Mutating a minibinder against an Alicyclobacillus UspA domain-containing protein

Target sequence: MERIVVAVDGSETRKLVSMVNTLMDRFEEAELIAIYVSPAETLRFGNVPEHYEQALVERLREHVTHTLWHRLGNRVQFYNERGHPVHTICRAAVKLGANLIVIGSHTQGAVDRMLLGSTSQGVVHRSEIPVLVVKES

Starting binder sequence: MEYENVIIKKRRFPSVEAAEKNRERLTKEFNEFIKGAYELVEIVPVEKLEDGVLVNLVYRELTEEERKAQ

This is the structural model for those sequences.
């Protein structure tokens, strides 16, 4: 295990953070890459949303590195890319050489034996990399 | 029954039956990969291929009590 990707959107639970910490302690030489995908439809073409999007990305970077995973020091990196969440997470995980994708369930609905949000369900469906889904109820 | 945390790994097999015959091997290989104590709880067919089937292998982490019983 050399690289773990975690999908973030600013609503990470203590269970998600704790599970990632457990993995990073287990795999002491692994790097953590937190990926935030900026939604493609926020490209509203020269209006105010683009500046707000950049501010949000920077706030998430600080949150990831100084709050959520400060204890990891330089073993945590933040990665941002614009696109569809599912496609971008899966493609970036392959590009970055990830061995595992970690994602929160973020759902109130039931699907089979697990509650999944649309992003986590899509990542499970599409990914060829193992996906850890953390139940966040 | 709902699972707390699961890991899903996609894999190709000649058939669902072939995947089922390999449960113990798949479990052992996965636990070596994750350095943990997981159980393969489901093999879910997701797509029929020309020469086989694509499945989701669903792994659940054992509880402390389940680990001690092993």
């Amino acid at each position: 295990m050399e690289r773990i990707v975690v999908a973030v959107d600013g609503s990470e639970t203590r269970k998600l953070v704790s599970m990632v910490n457990t993995l990073m302690d287990r795999f002491e030489e692994a790097e953590l890459i937190a990926i935030y995908v900026s939604p493609a439809e926020t490209l509203r073409f020269g209006n105010v949303p683009e500046h707000y999007e950049q501010a949000l990305v920077e706030r998430l970077r600080e949150h990831v590195t100084h709050t959520l995973w400060h204890r990891l020091g330089n073993r945590v990196q933040f990665y941002n890319e614009r696109g569809h969440p599912v496609h971008t997470i899966c493609r970036a995980a392959v590009k970055l050489g990830a061995n595992l994708i970690v994602i929160g369930s973020h759902t109130q609905g039931a699907v089979d034996r697990m509650l999944l949000g649309s992003t986590s369900q899509g990542v499970v469906h599409r990914s060829e990399i193992p996906v850890l889904v953390v139940k966040e109820s | 029954m709902e699972y707390e945390n699961v890991i899903i790994k996609k894999r190709r097999f000649p058939s669902v039956e072939a995947a089922e015959k390999n449960r113990e091997r798949l479990t052992k290989e996965f636990n070596e990969f994750i350095k943990g104590a997981y159980e393969l709880v489901e093999i879910v067919p997701v797509e029929k291929l020309e020469d086989g089937v694509l499945v989701n292998l669903v792994y659940r982490e054992l509880t402390e009590e389940e680990r001690k019983a092993q």

All structures and binding outcomes described here were computed, and none was measured.

Design 1 introduced M1->E/E2->V/K35->R and was predicted to bind better than the starting sequence. In the binder's N-terminal loop, V2 gave up a salt bridge to target K135, and both it and E1 brushed target V111. In the loop after the first helix, R35 packed on target R26 and F27 as lysine had, but added hydrogen bonds involving the backbone at R26. Arginine's several donor groups may suit that spot, although no mutation was tested alone. This design became the parent sequence.

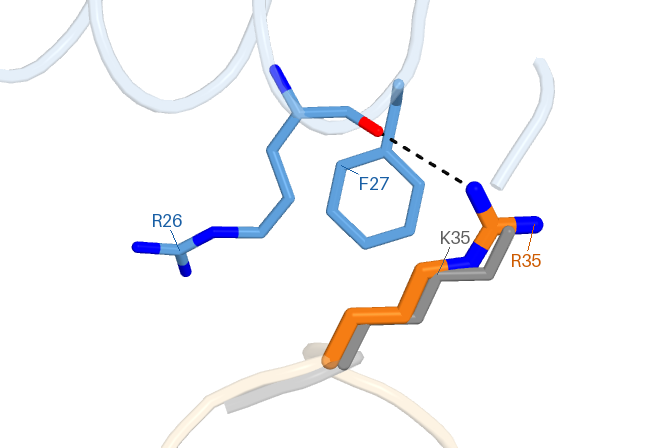
K35->R beside target R26 and F27, with the old side chain in gray, the new one in orange and target residues in blue. The close-ups each come from a single predicted structure, whose polar contacts are dashed; a bond that most other predictions lack is treated as absent in the text.

Design 2 made I7->L/K9->I/E42->K, and as a result predicted affinity fell sharply. On the binder's first strand, L7 spread from target L132 to P130 and V131, while I9 still packed on P130. K42, on the second strand, grazed target D112. However, binder N5 lost its hold on target V134 and K135, and binder F33 left target N99. Extra local packing may have come at the expense of the fit elsewhere.

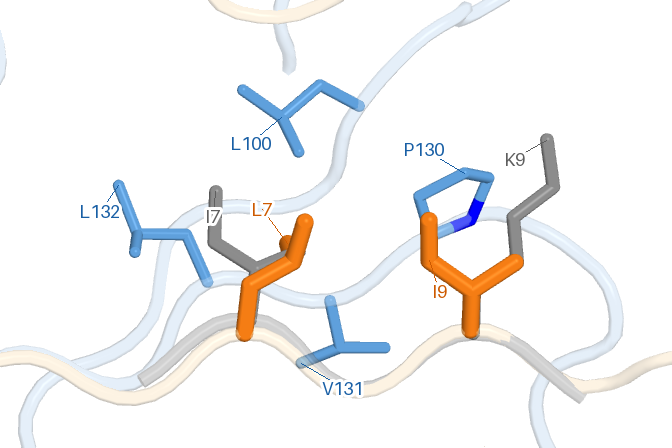
I7->L and K9->I with target L100, P130, V131 and L132.

Carrying E4->I/F33->I/E42->F, design 3 was predicted to bind far worse than the parent sequence. No reliable bound arrangement emerged, so new contacts could not be read. Binder E4 had made a salt bridge to target K15 and a backbone hydrogen bond to K135, while F33, on the first helix, had rested on target M1, N99 and P130. A smaller, branched isoleucine might cover that patch less well than an aromatic ring.

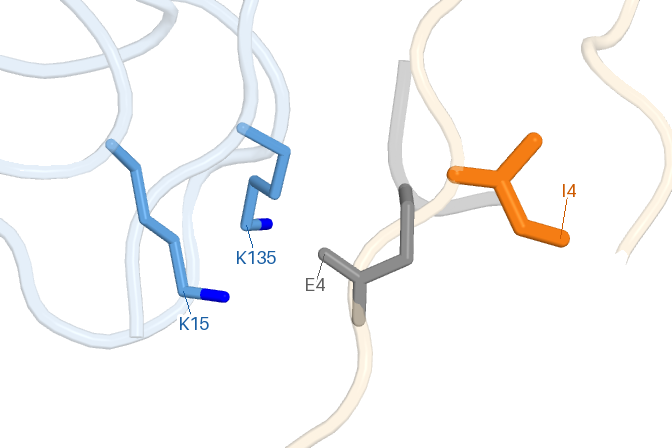
E4->I with target K15 and K135.

With E1->V/N5->K/I7->T, design 4 was modelled as a much weaker binder than the parent sequence. V1 made no lasting contact. N5, just before the first strand, had packed on target V134 and hydrogen-bonded to the K135 backbone, and lysine replaced both interactions with packing on target M19. T7 lay against target V131 and L132. The lost hydrogen bond and a more polar side chain against those hydrophobic residues were both plausible costs.

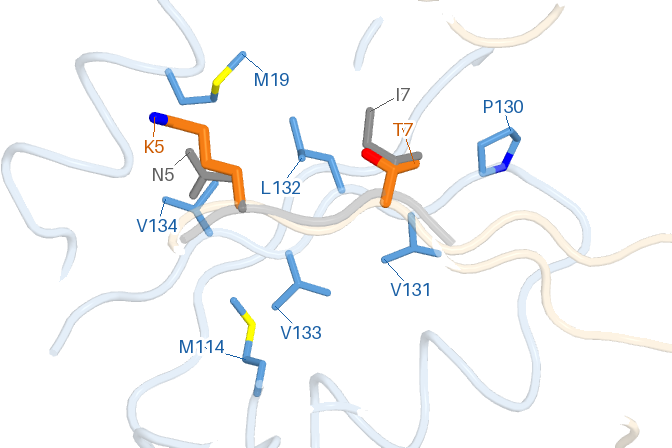
N5->K and I7->T with target M19, M114 and P130 through V134.

The V2->I/K9->M/E42->A variant, design 5, roughly kept its predicted affinity. The larger I2 packed on target A110 and L115, M9 preserved the contact with target P130, and A42, like the glutamate before it, stayed clear of the target. Position 9 therefore seemed to need no charge, perhaps because methionine resembles lysine's flexible stem. The added loop packing brought no net gain, and the parent sequence was retained.

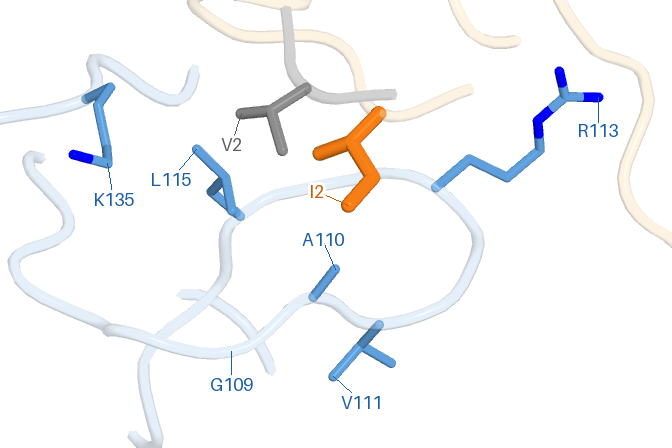
V2->I with target G109, A110, V111, R113, L115 and K135.

Design 6, with I8->V/N22->Q/E24->K, was expected to bind the target about as avidly as the parent sequence. Shortening strand residue 8 removed its packing on target M114 but preserved both packing on V124 and the backbone hydrogen bond to V131. Valine, also branched and well suited to strands, apparently sufficed. Helix positions 22 and 24 had no stable target contact before or after. These mutations were not kept.

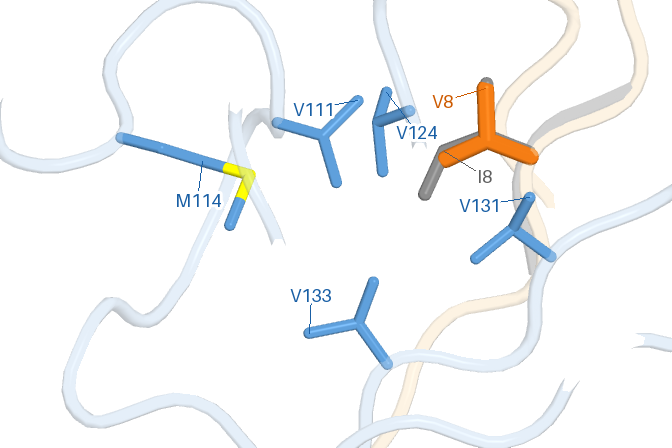
I8->V with target V111, M114, V124, V131 and V133.

Versus the parent sequence, design 7, with E4->Y/I7->F/R35->Q, was predicted to bind far worse. Y4 exchanged the glutamate's bonds to target K15 and K135 for a hydrogen bond to the R113 backbone. F7 reached target L100 as well as L132. Q35 still packed on target R26 and F27 but lost part of arginine's hydrogen bonding. The new rings may have been awkward to accommodate, though their effect could not be separated from that of losing arginine.

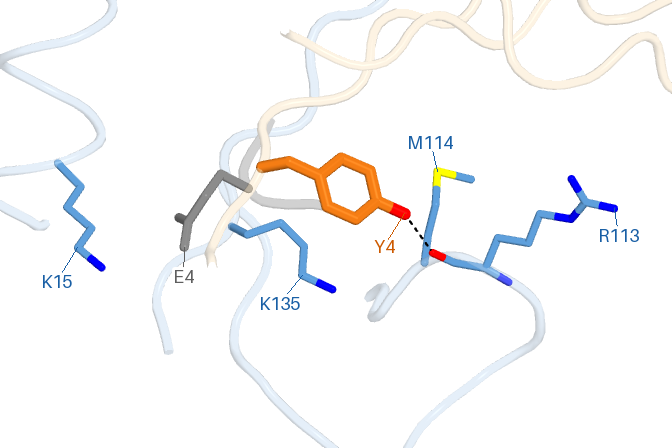
E4->Y with target K15, R113, M114 and K135.

As a result of E1->Y/K9->I/I34->Q, the computed affinity of design 8 dropped steeply. Y1 only skimmed target R113, and I9 remained on target P130. At the end of the first helix, Q34 lost the backbone hydrogen bond that I34 had made to target R26, and neighboring F33 came away from target M1, N99 and P130 altogether. This suggested that the hydrophobic I34 helped seat the helix, although K9->I, shared with design 2, was also suspect.

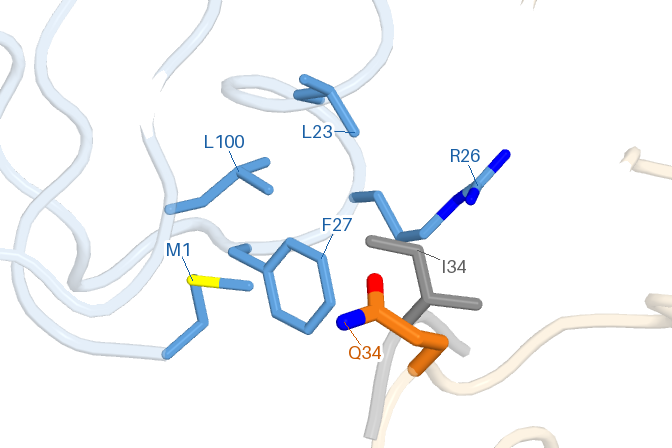
I34->Q with target M1, L23, R26, F27 and L100.

Carrying E4->W/Y38->R/E61->K, design 9 was predicted to bind much less well than the parent sequence. W4 packed on target K135 without the former backbone hydrogen bond or the K15 salt bridge. R38, on the second strand, picked up a faint contact with target L132, while K61, on the third, lost the glutamate's light touch on target R26. A positive charge near that arginine could have been unfavorable, as could the bulk of tryptophan.

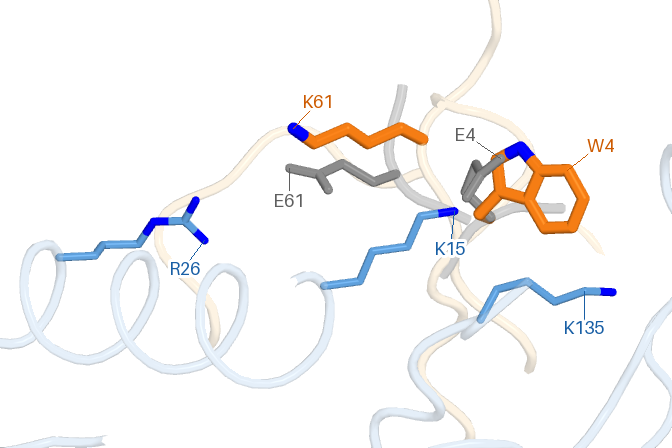
E4->W and E61->K with target K15, R26 and K135.

With Y3->T/E4->D/E42->R, design 10 was modelled as much the same binder as the parent sequence, which stayed in place. T3 lost the tyrosine's marginal contacts with target V111 and K135, and R42 made no persistent contact. D4 merely packed on K135, giving up both the K15 salt bridge and the backbone hydrogen bond. Those bonds thus appeared dispensable, and their loss alone was unlikely to explain the earlier results at position 4.

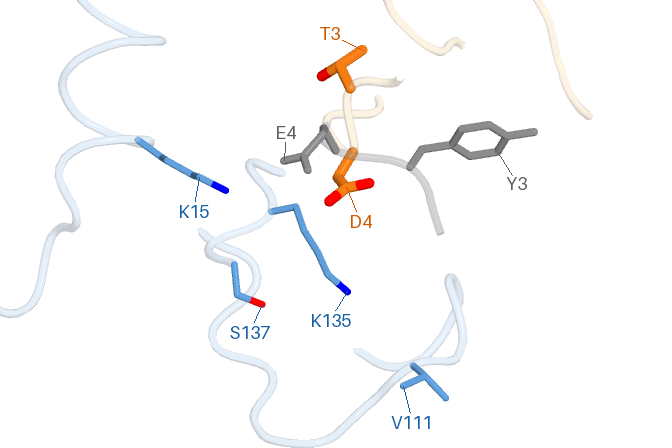
E4->D and Y3->T with target K15, V111, K135 and S137.

The Y3->A/I7->D/F33->I variant, design 11, lost much of its predicted affinity. Its placement on the target was too uncertain to assign contacts. Aspartate put a charge where I7 had packed on target L132, and the F33 ring that had covered target M1, N99 and P130 was gone. Both designs containing F33->I lacked a dependable pose, which pointed to that mutation without isolating it.

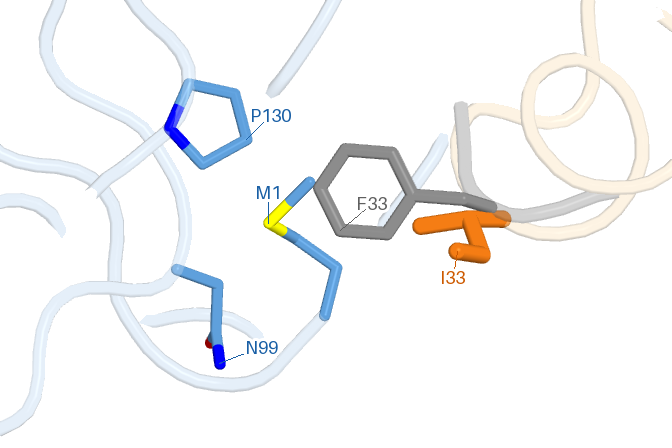
F33->I with target M1, N99 and P130, the variant laid onto the parent sequence's pose.

Design 12, with I34->T/R35->Q/Y38->N, was expected to bind the target far less avidly than the parent sequence. T34 only grazed target R26 and F27, and Q35 retained packing on F27 alone. Neither hydrogen-bonded to R26 any longer, while position 38 remained out of contact. Smaller polar residues at the end of the binder's helix probably loosened its grip on this part of the target.

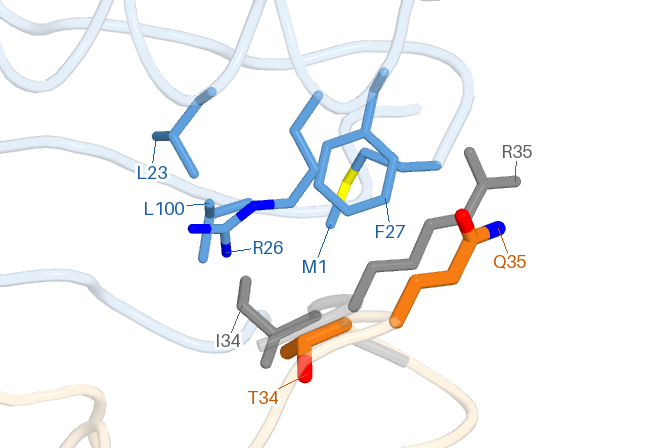
R35->Q and I34->T with target M1, L23, R26, F27 and L100.

Versus the parent sequence, design 13, with N5->D/E24->K/V44->I, was predicted to bind better. D5 kept the hydrogen bond to the target K135 backbone, traded packing on V134 for M19, and took over the K15 salt bridge from binder E4. That pairing offered another possible reason why lysine had fared poorly here in design 4. On the second strand, the longer I44 reached target D112, while K24 stayed away from the target.

Nearby, binder V2 gained packing on target R113 and M114, and binder E4 on L115. Binder Y3 and E42 now engaged R113 through a backbone hydrogen bond and a salt bridge, respectively. The benefit may have come from this whole network, and the design became the new parent sequence.

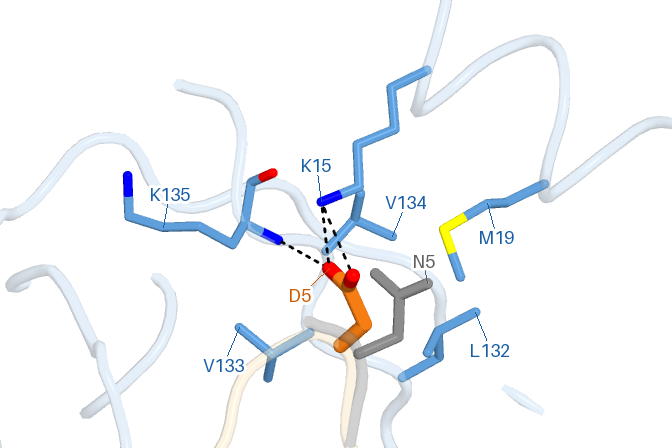
N5->D with target K15, M19 and L132 through K135.

Design 14 made E1->Q/K10->R/R35->H, and predicted affinity decreased greatly as a result. On the first strand, K10 had hydrogen-bonded to the backbones of target V124 and H125, whereas R10 reached only H125. Lysine's compact amino group may fit that site better. H35 packed on target R26 and F27 without arginine's hydrogen bonds. Q1 lost a glancing contact with target R113, and binder V2 and Y3 also stopped packing there.

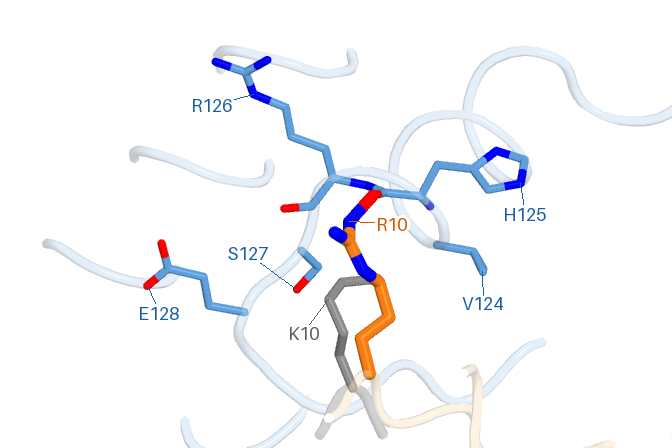
K10->R with target V124, H125, R126, S127 and E128.

Carrying D5->G/I7->V/E42->Q, design 15 was predicted to bind far worse than the parent sequence. Glycine left only faint contacts in place of the salt bridge to target K15 and the hydrogen bond to K135. V7 still packed on target L132, but neutral Q42 lost the salt bridge to target R113, and binder V2 slipped off A110, R113 and M114. Removing both acids, and making the loop more flexible, likely undid the network seen in design 13.

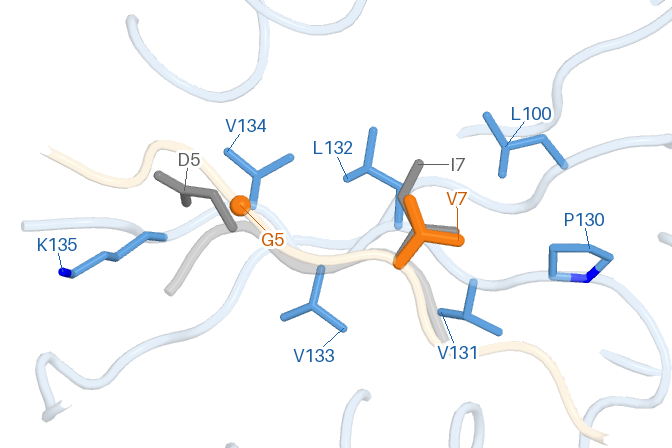
D5->G and I7->V with target L100 and P130 through K135.

With Y3->Q/E4->W/K10->V, design 16 was modelled as a considerably weaker binder than the parent sequence. The binder shifted on the target. Q3 hydrogen-bonded to target K135 instead of R113, W4 packed on target L116, V133 and K135, and binder V2 lost much of its packing. V10, with no side-chain donor, could not replace lysine's bonds to target V124 and H125. The new hydrophobic contacts apparently did not make up for these losses.

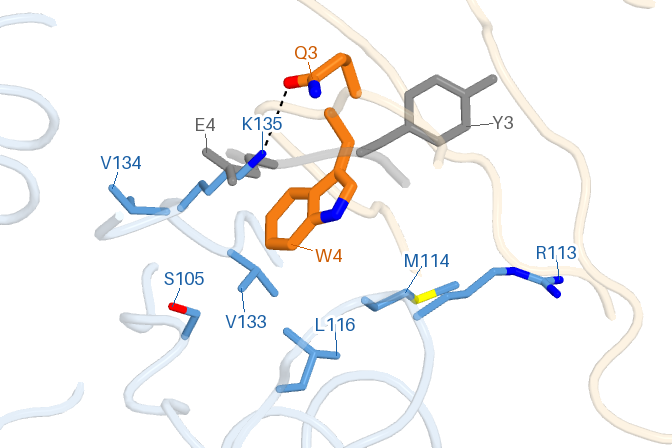
E4->W and Y3->Q with target S105, R113, M114, L116, V133, V134 and K135.

The best overall was design 13, which combined M1->E/E2->V/K35->R with N5->D/E24->K/V44->I. It had a confidently modelled interface and was predicted to bind far better than the starting binder.

Final binder sequence: EVYEDVIIKKRRFPSVEAAEKNRKRLTKEFNEFIRGAYELVEIIPVEKLEDGVLVNLVYRELTEEERKAQ

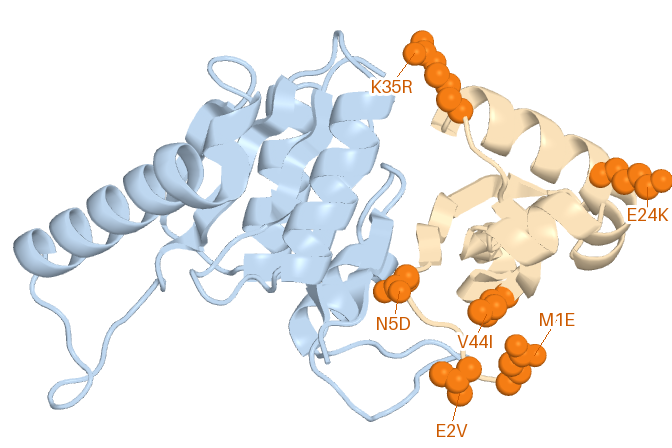
The final complex, with the target in pale blue, the binder in pale orange and side chains that differ from the start as orange spheres.

Taken together, the predictions favored a binder strand paired through V6 and I8 with the backbone of target V133 and V131. Along it, they favored isoleucine at 7 against target L132, isoleucine or valine at 8 against V124, lysine or methionine at 9 over P130, and lysine at 10 for the V124 and H125 backbones. On one flank, the preferred arrangement had an aromatic F33 on target M1, N99 and P130, a hydrophobic I34, and R35 and E61 engaging target R26. On the other, it had aliphatic V2 and I44, along with Y3, against the target's A110 to L115 loop, and acidic D5 and E42 facing target K15 and R113.

The predictions argued against large hydrophobic residues at binder position 4, lysine or glycine at 5, isoleucine at 9 or 33, and any of the replacements tried at 7, 10, 34 or R35. Because mutations always came in groups, these preferences remained inferences about individual positions. Additional packing was not enough in itself, and often accompanied a lower predicted affinity when established contacts were lost.